# Shaping an antibody against a bacterial acylphosphatase

Near the C-terminus of an acylphosphatase from Bacillota sits an aspartate on which both chains of an antibody Fv converge. This enzyme is our target, and the Fv is our starting design.

Target sequence: MELVSAHVFISGVVQGVYYRGSLQKEALENQVYGWTRNLPDGRVEALLQGSKENVEAVIHWAESGPSRARVDKVEVEWEEPVETYDSFDIIG

Starting design: VH: EVQLLESGPELVRLGASVKVSCKASGYTFTDFLMYWVKQSHGKSLEWIGYINPLFGIASYNQKFKGKATLTVDKSSSTAFMHLNSLTSEDSAVYYCARGMNNGLYAGVLAYWGQGTSVTVSS VL: DIVMTQAAPSVPVTPGESVSISCRSSKSLVTKYLGDVLYWFLQRPGQSPQLLIYRVSNRASGVPDRFSGSGSGTAFTLRISKVEAEDVGVYYCMQNLFGRMTFGGGTKLDVK

Co-folded model of the target and the binder:
Amino acid sequence: MELVSAHVFISGVVQGVYYRGSLQKEALENQVYGWTRNLPDGRVEALLQGSKENVEAVIHWAESGPSRARVDKVEVEWEEPVETYDSFDIIG
Amino acid sequence: EVQLLESGPELVRLGASVKVSCKASGYTFTDFLMYWVKQSHGKSLEWIGYINPLFGIASYNQKFKGKATLTVDKSSSTAFMHLNSLTSEDSAVYYCARGMNNGLYAGVLAYWGQGTSVTVSS
Amino acid sequence: DIVMTQAAPSVPVTPGESVSISCRSSKSLVTKYLGDVLYWFLQRPGQSPQLLIYRVSNRASGVPDRFSGSGSGTAFTLRISKVEAEDVGVYYCMQNLFGRMTFGGGTKLDVK
Repeated sequence: MELVSAHVFISGVVQGVYYRGSLQKEALENQVYGWTRNLPDGRVEALLQGSKENVEAVIHWAESGPSRARVDKVEVEWEEPVETYDSFDIIG
Repeated sequence: EVQLLESGPELVRLGASVKVSCKASGYTFTDFLMYWVKQSHGKSLEWIGYINPLFGIASYNQKFKGKATLTVDKSSSTAFMHLNSLTSEDSAVYYCARGMNNGLYAGVLAYWGQGTSVTVSS
Repeated sequence: DIVMTQAAPSVPVTPGESVSISCRSSKSLVTKYLGDVLYWFLQRPGQSPQLLIYRVSNRASGVPDRFSGSGSGTAFTLRISKVEAEDVGVYYCMQNLFGRMTFGGGTKLDVK
């Protein structure tokens, strides 16, 4: 299994709507690890690490998010895995 | 005002289990992670883990996997930490803590419970 | 794990004097969007830890101006000017770079 990392930025009404907690649930259900946090500019940032198929599934979910969110854009930057994660954490 | 009220001191026997509670008030319980921290006598603070109370998803410091189990009861706004198979190394004060807010400073531990002393006797 | 080191286990001080408490991390704590994720706590005798400083230099609510933080990367300092008797306790630094919090060993401020 090939390990990939995606550095993701989610724009819209995504803070204060359970986005990060819902993302954590979605990532873990797809065996995707890494972290997520809120940014000062109102975006949500995440690092998603796992199989390409599973990371892409979480990114696809991220385009809608939880029912209270309005997702305007999901920016994805694929990266070399620098560190290996075994959990998915809300860090900020 | 935000308050975290922990359960009272516990004196427990070697090999037994204990459950520490942390009742939250003054905020929407499911909006914030609940962190747990251990302080052994004469030692520094150690992060045990946190729980996302909306979904009951816990994450643990590897050192405490298998030792601690974190749960919540949303209806009573209470977080719990269960410690199993107690040894003398588990004697400590245990704190629950909450972040400053649920945004940029979620990992900034601004609110602390009063601590629960757990003493493991032989 | 990121190791947080406070080289001095205690520092004696006379009320009214100034003191600095050092903290080093085994890895850089710099983040692109949040600055350095370094925090300071005070634990007074018999009390829970109290947040003093977040993200290096920001005072928490109710913390007097005599507390200030500085540093970057792997080296950080908490300075206490005009130390008061109520400042007695143990000072801990903490990092939270990736949600895996670790604390320094603590520095006891011994106020004479």

Antibody residues are marked HC (heavy chain) or LC (light chain) and numbered sequentially along each chain; unmarked residues belong to the target. All structures and binding outcomes here are computed, and none has been measured.

The aspartate, Asp89, forms hydrogen bonds with HC Tyr50 and HC Ser59 and a salt bridge with LC Arg100. Nearby, the antibody's CDR-H2 loop lies against the helix bearing Gly21, Gln24 and Lys25, while CDR-H3 and CDR-L1 meet around Leu39 and Pro40. Each candidate is built on the best design so far.

## HC N52S/F55A with LC Y33D/L97V

Judged against the starting design, this candidate's predicted hold on the target is far looser. Originally, HC Asn52 hydrogen-bonds to Gln24, HC Phe55 covers the helix, LC Tyr33 rests on Phe9 and Leu39, and LC Leu97 grazes Ile91. The candidate has no reliable modelled pose. Losing both aromatic rings may matter, but no single change can be blamed.

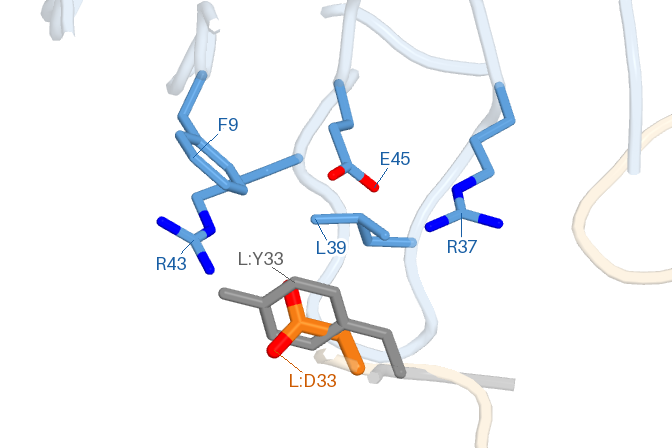
LC Y33D near Phe9, Arg37 and Leu39, with the old side chain gray, the new one orange and target residues blue. Here and below, any dashes link polar atoms that lie close in one sampled model; some don't hold up in repeat predictions, and the text doesn't count them.

## HC D31S

With HC D31S, predicted binding weakens sharply. In CDR-H1, HC Asp31 lies against Tyr18 and hydrogen-bonds to it; with serine, no dependable complex emerges. The shorter, uncharged side chain is probably a poorer partner for this tyrosine.

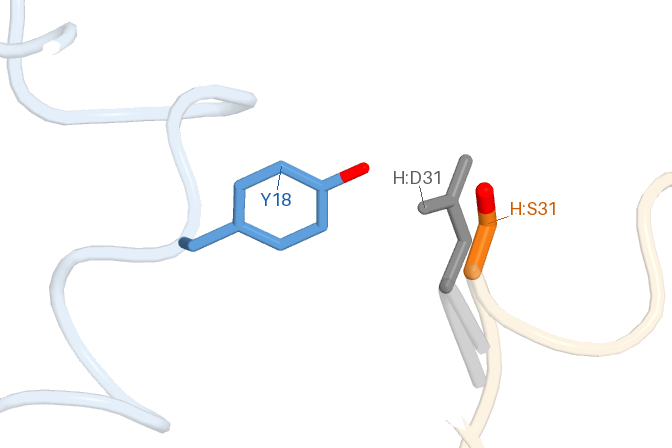
HC D31S beside Tyr18, overlaid on the earlier pose.

## HC L33W/Y50R/N52L/N102D

HC L33W/Y50R/N52L/N102D greatly weakens predicted binding. The changes affect HC Leu33 against Ile90, the hydrogen bonds from HC Tyr50 to Gln24, Asp89 and the Ile90 backbone, the HC Asn52 bond to Gln24, and the HC Asn102 backbone bond to Arg20. The candidate cannot be placed with confidence, so the effects of bulk, charge and lost bonds remain entangled.

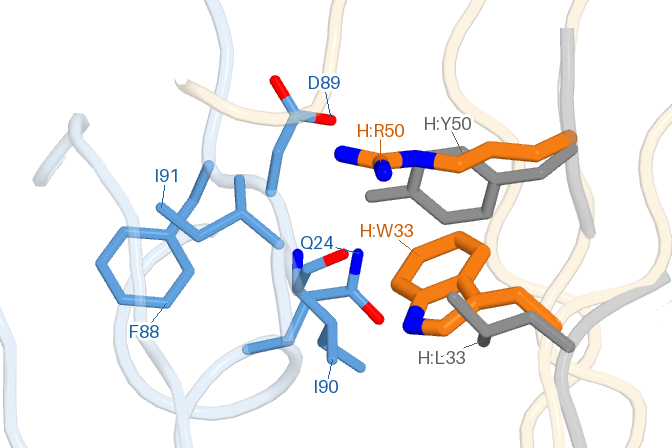
HC L33W/Y50R near Gln24, Asp89 and Ile90, overlaid on the earlier pose.

## HC N102L

Compared with the starting design, the HC N102L candidate's computed grip is much looser. HC Asn102, in CDR-H3, bonds to Arg20 through its backbone. Leucine could offer the same atoms, yet it yields no trustworthy pose. The contacts do not explain this loss.

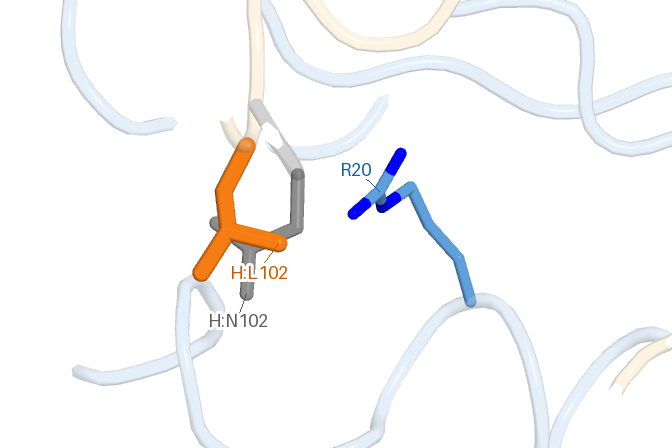
HC N102L beside Arg20, overlaid on the earlier pose.

## HC F55R

With HC F55R, expected binding falls steeply. HC Phe55 lies across Gly21, Ser22 and Lys25, where small side chains let a flat ring approach the helix. Arginine leaves the pose unresolved, plausibly because it removes the ring and brings positive charge near Lys25.

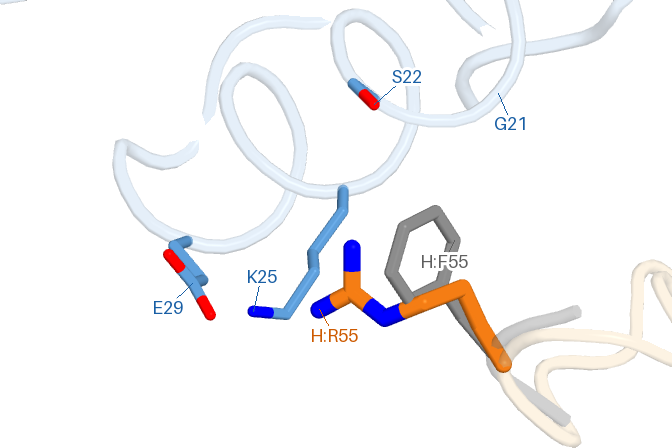
HC F55R near Gly21, Ser22 and Lys25, overlaid on the earlier pose.

## HC N52Q

HC N52Q greatly improves predicted binding. Like asparagine, glutamine at this CDR-H2 position hydrogen-bonds to Gln24, but it also bonds to the backbone of Gly21. Its extra methylene apparently gives the same amide group the reach it needs. The change is carried forward.

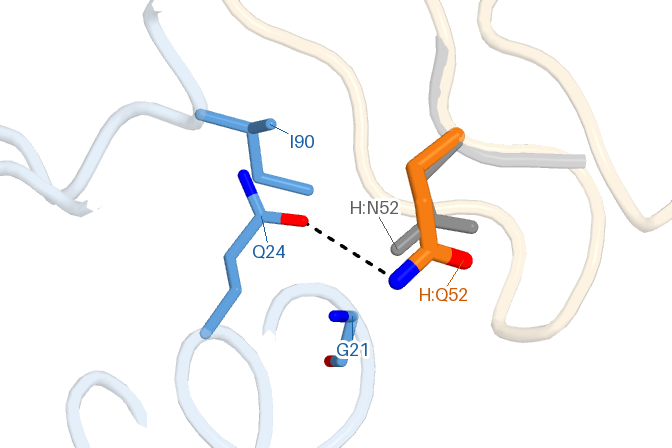
HC N52Q with Gly21, Gln24 and Ile90.

## HC L54I/F55S with LC T31M/Y33W

Against the best design so far, this candidate's modelled hold is far looser. HC Ile54 preserves packing against Tyr18, LC Met31 makes fuller contact with Arg37, and LC Trp33 keeps Leu39 but loses Phe9. HC Ser55 leaves the helix and merely brushes Tyr18, while HC Gln52 loses its bonds to Gly21 and Gln24. These helix losses probably outweigh the light chain's gains at Trp35, Arg37 and Asp89, though the changes are not separated.

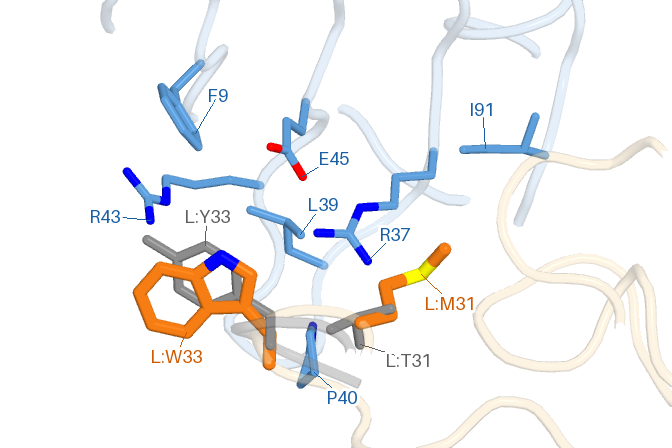
LC T31M/Y33W near Phe9, Arg37 and Leu39.

## LC L34P

With LC L34P, predicted binding improves. The leucine's packing against Pro40 gives way to a backbone hydrogen bond with Arg37. Its CDR-L1 neighbours also change partners: LC Lys32 forms a salt bridge with Glu79, and LC Tyr33 moves from Phe9 and Leu39 to His7 and Trp35. Proline restricts the backbone and may favor this arrangement of the loop. It is retained alongside HC N52Q.

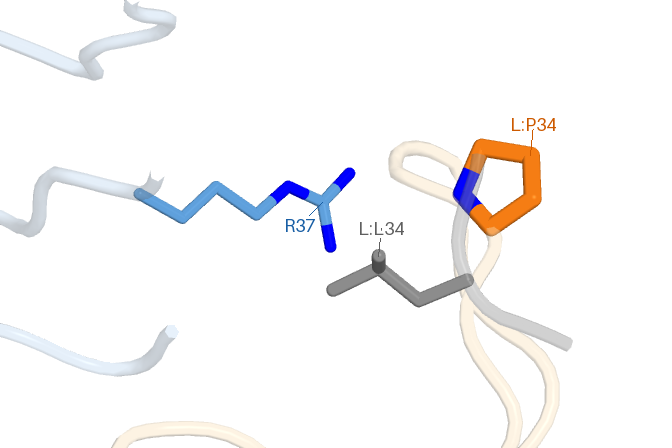
LC L34P beside Arg37, with the old binder laid onto the new pose.

## HC I57N/G103Q with LC K27H/G99W

Together, these changes severely weaken computed binding. Beforehand, HC Ile57 rests against Gln24 and Lys25, the HC Gly103 backbone bonds to Arg20, LC Lys27 pairs with Glu83, and LC Gly99 skims Ile91. Afterward, there is no credible pose. Lost packing, lost charge and crowding where the glycines stood are all possible causes.

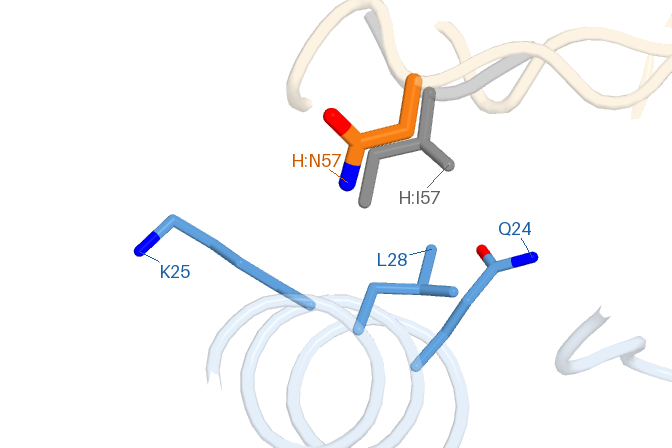
HC I57N near Gln24, Lys25 and Leu28, overlaid on the earlier pose.

## HC L54Y

Judged against the best design so far, the HC L54Y candidate's predicted hold is neither firmer nor looser. Tyrosine lies against Tyr18 as leucine does. HC Thr30 gains a hydrogen bond to Tyr18 while HC Gln52 loses its bond to Gln24, perhaps an even exchange. The candidate is set aside.

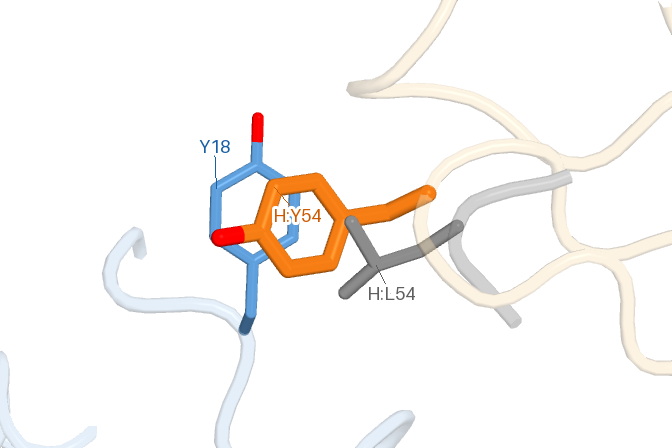
HC L54Y beside Tyr18.

## HC G103P

With HC G103P, modelled binding weakens greatly. The glycine's backbone bond to Arg20 disappears, as does that of HC Asn102, and the proline only grazes Arg20, Asn38 and Gly92. CDR-L1 also loses its Glu79 salt bridge and Trp35 packing. In this version of CDR-H3, proline seems to disturb the backbone shape that meets Arg20.

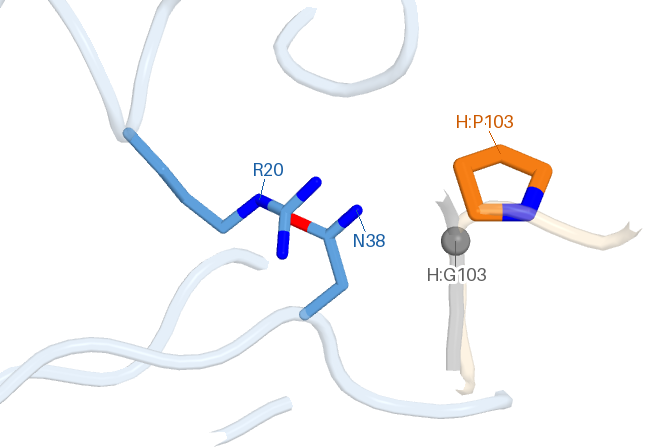
HC G103P with Arg20 and Asn38.

## HC Q52F

HC Q52F weakens predicted binding. Phenylalanine rests on Gly21 but cannot reproduce the amide's hydrogen bonds, which suggests that filling this space is not enough. Contacts form elsewhere with Tyr18, Leu39 and Gly92, but CDR-L1 gives up interactions with His7, Trp35 and Glu79. Glutamine stays.

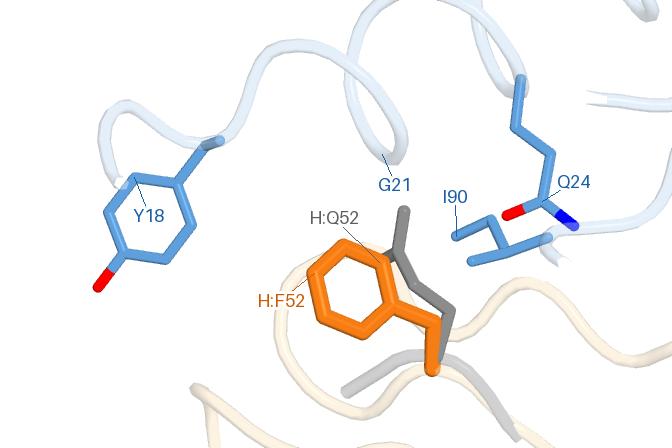
HC Q52F near Tyr18, Gly21 and Gln24.

## LC G35P

Beside the best design so far, the LC G35P candidate's expected hold is about the same. Glycine has no steady contact here, and proline only brushes Arg37. The LC Pro34 backbone bond to Arg37 vanishes without evident cost, hinting that LC L34P helps more by arranging its neighbours. The change is not kept.

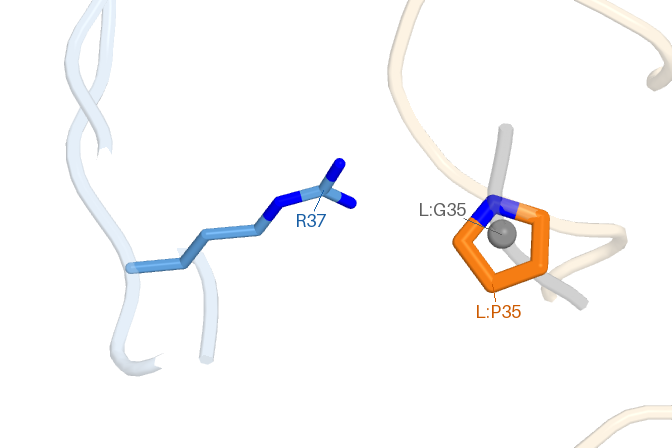
LC G35P beside Arg37.

## HC L54Y/G103P/A106P with LC V37L

With these changes, predicted binding improves, and all are carried forward. Where alanine meets only Gly92, HC Pro106 covers Ile91 too, and HC Gly107 gains a backbone-to-backbone hydrogen bond with Gly92. HC Pro103 keeps the backbone bond to Arg20 this time, HC Tyr54 stays against Tyr18, and LC Leu37, like the valine before it, has no steady contact. The gain comes despite lost bonds from HC Gln52 to Gln24, HC Asn102 to Arg20 and LC Pro34 to Arg37.

Alone, HC L54Y is neutral and HC G103P very harmful in the predictions, so context matters. The prolines may jointly shape CDR-H3 to fit the target's C-terminus, but the credit belongs to the combination.

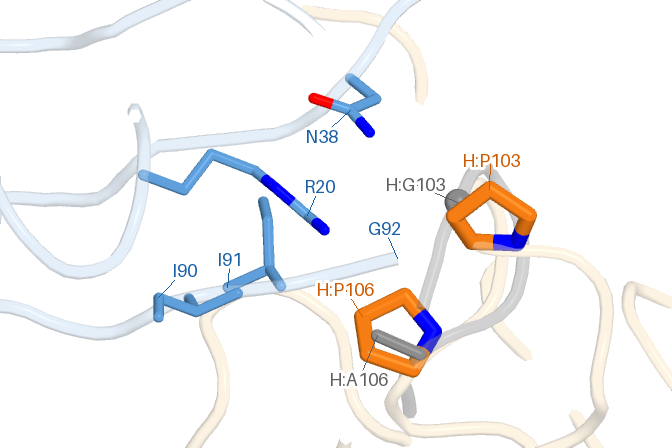
HC G103P/A106P near Arg20, Ile91 and Gly92.

## HC P106L

HC P106L weakens computed binding. Leucine still meets Gly92 but loses Ile91, and the HC Gly107 backbone bond breaks. Since a larger hydrophobic side chain does not substitute, proline probably contributes by positioning the backbone. It stays.

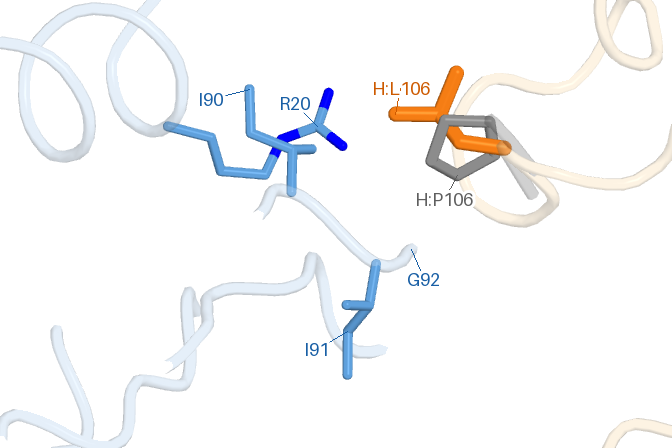
HC P106L near Ile90, Ile91 and Gly92.

## LC Y33L

Relative to the best design so far, the LC Y33L candidate's predicted grip is far looser. LC Tyr33 now nestles among His7, Trp35, Leu47 and Glu79, hydrogen-bonding to the glutamate. Leucine lies against Arg37 instead, and the Gly92 backbone bond, Tyr85 packing and Asp89 salt bridge are lost elsewhere. This patch of sheet appears to suit an aromatic ring with a polar tip.

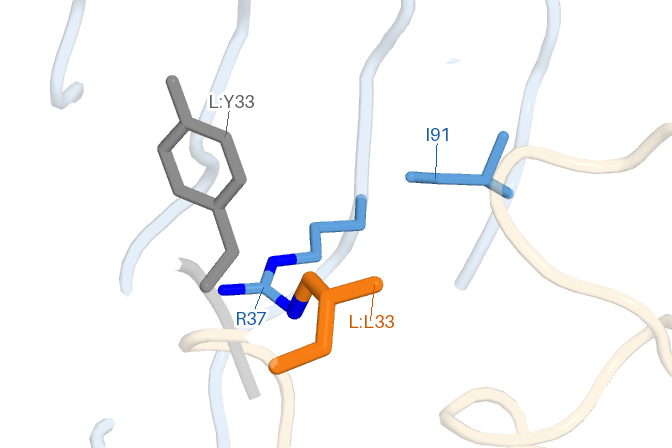
LC Y33L with Arg37 and Ile91, the old binder laid onto the new pose.

## HC F55E/I57N with LC Y33N/N96I

With this set, expected binding drops sharply. Polar side chains replace HC Phe55 and HC Ile57 on the helix and LC Tyr33 on the sheet, while isoleucine replaces LC Asn96, which scarcely reaches Gly92. No reliable pose results. This agrees with the single changes at HC Phe55 and LC Tyr33, without isolating either.

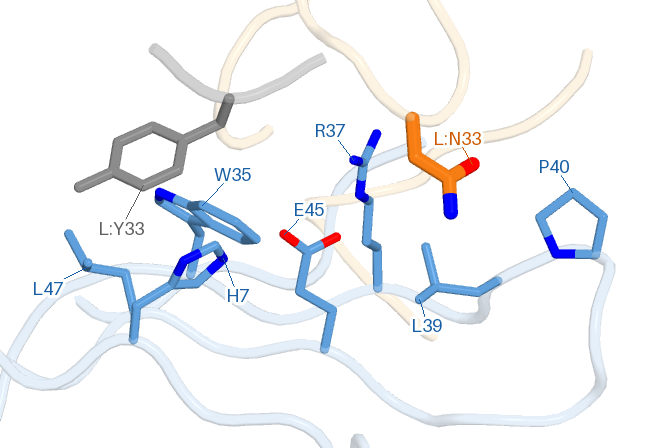
LC Y33N near His7, Trp35 and Leu47, overlaid on the earlier pose.

## HC Y50V

HC Y50V greatly weakens predicted binding. HC Tyr50 links Gln24 on the helix to Asp89 and Ile90 on a strand, whereas valine, short and lacking a hydroxyl, only skims Ile90. The antibody shifts, gaining a salt bridge from HC Lys65 to Asp86 and packing between LC Tyr33 and Leu39, but losing CDR-H3 interactions with Arg20, Ile91 and Gly92. HC Tyr50 thus seems to anchor the whole pose, and it is retained.

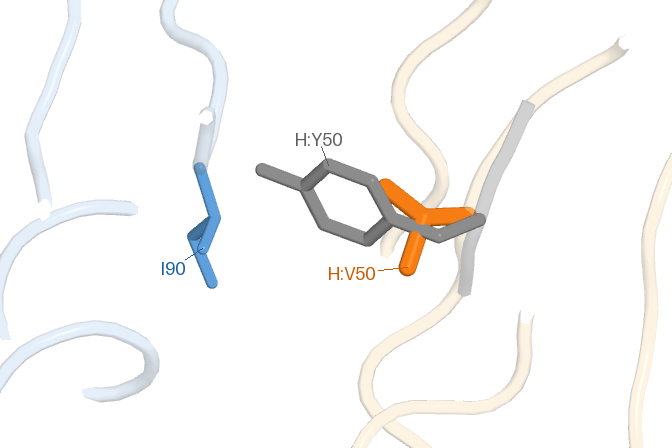
HC Y50V beside Ile90, with the old binder laid onto the new pose.

## What the target asks of a binder

The best design overall carries HC N52Q/L54Y/G103P/A106P and LC L34P/V37L. Its interface is modelled with confidence, and it is predicted to bind far better than the starting design.

Final design: VH: EVQLLESGPELVRLGASVKVSCKASGYTFTDFLMYWVKQSHGKSLEWIGYIQPYFGIASYNQKFKGKATLTVDKSSSTAFMHLNSLTSEDSAVYYCARGMNNPLYPGVLAYWGQGTSVTVSS VL: DIVMTQAAPSVPVTPGESVSISCRSSKSLVTKYPGDLLYWFLQRPGQSPQLLIYRVSNRASGVPDRFSGSGSGTAFTLRISKVEAEDVGVYYCMQNLFGRMTFGGGTKLDVK

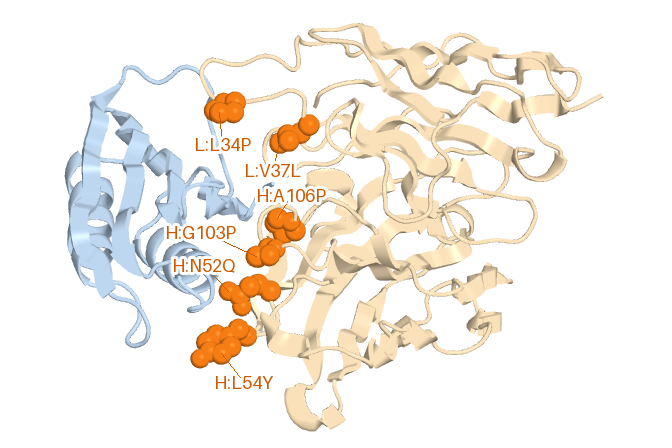
The final complex, with the target pale blue, the binder pale orange and side chains that differ from the start as orange spheres.

At the centre, the predictions favor hydrogen-bonding side chains with enough reach: HC Tyr50 between Gln24 and Asp89, and HC Gln52 at the Gly21 backbone. HC Ser59 and LC Arg100 also engage Asp89, though neither is varied. Toward the edges, they favor HC Asp31 beside Tyr18, the HC Phe55 ring on the helix, and LC Tyr33 against Trp35 and Glu79. HC position 54 accepts either leucine or tyrosine.

Loop shape appears to matter as well. Proline is favored at LC position 34 and, over leucine, at HC position 106, but is accepted at HC position 103 only alongside other changes. The predictions argue against replacing the ring of HC Tyr50, HC Phe55 or LC Tyr33 with a nonaromatic side chain, shortening HC Asp31 to serine, or exchanging the amides of HC Gln52 and HC Asn102 for hydrophobic groups.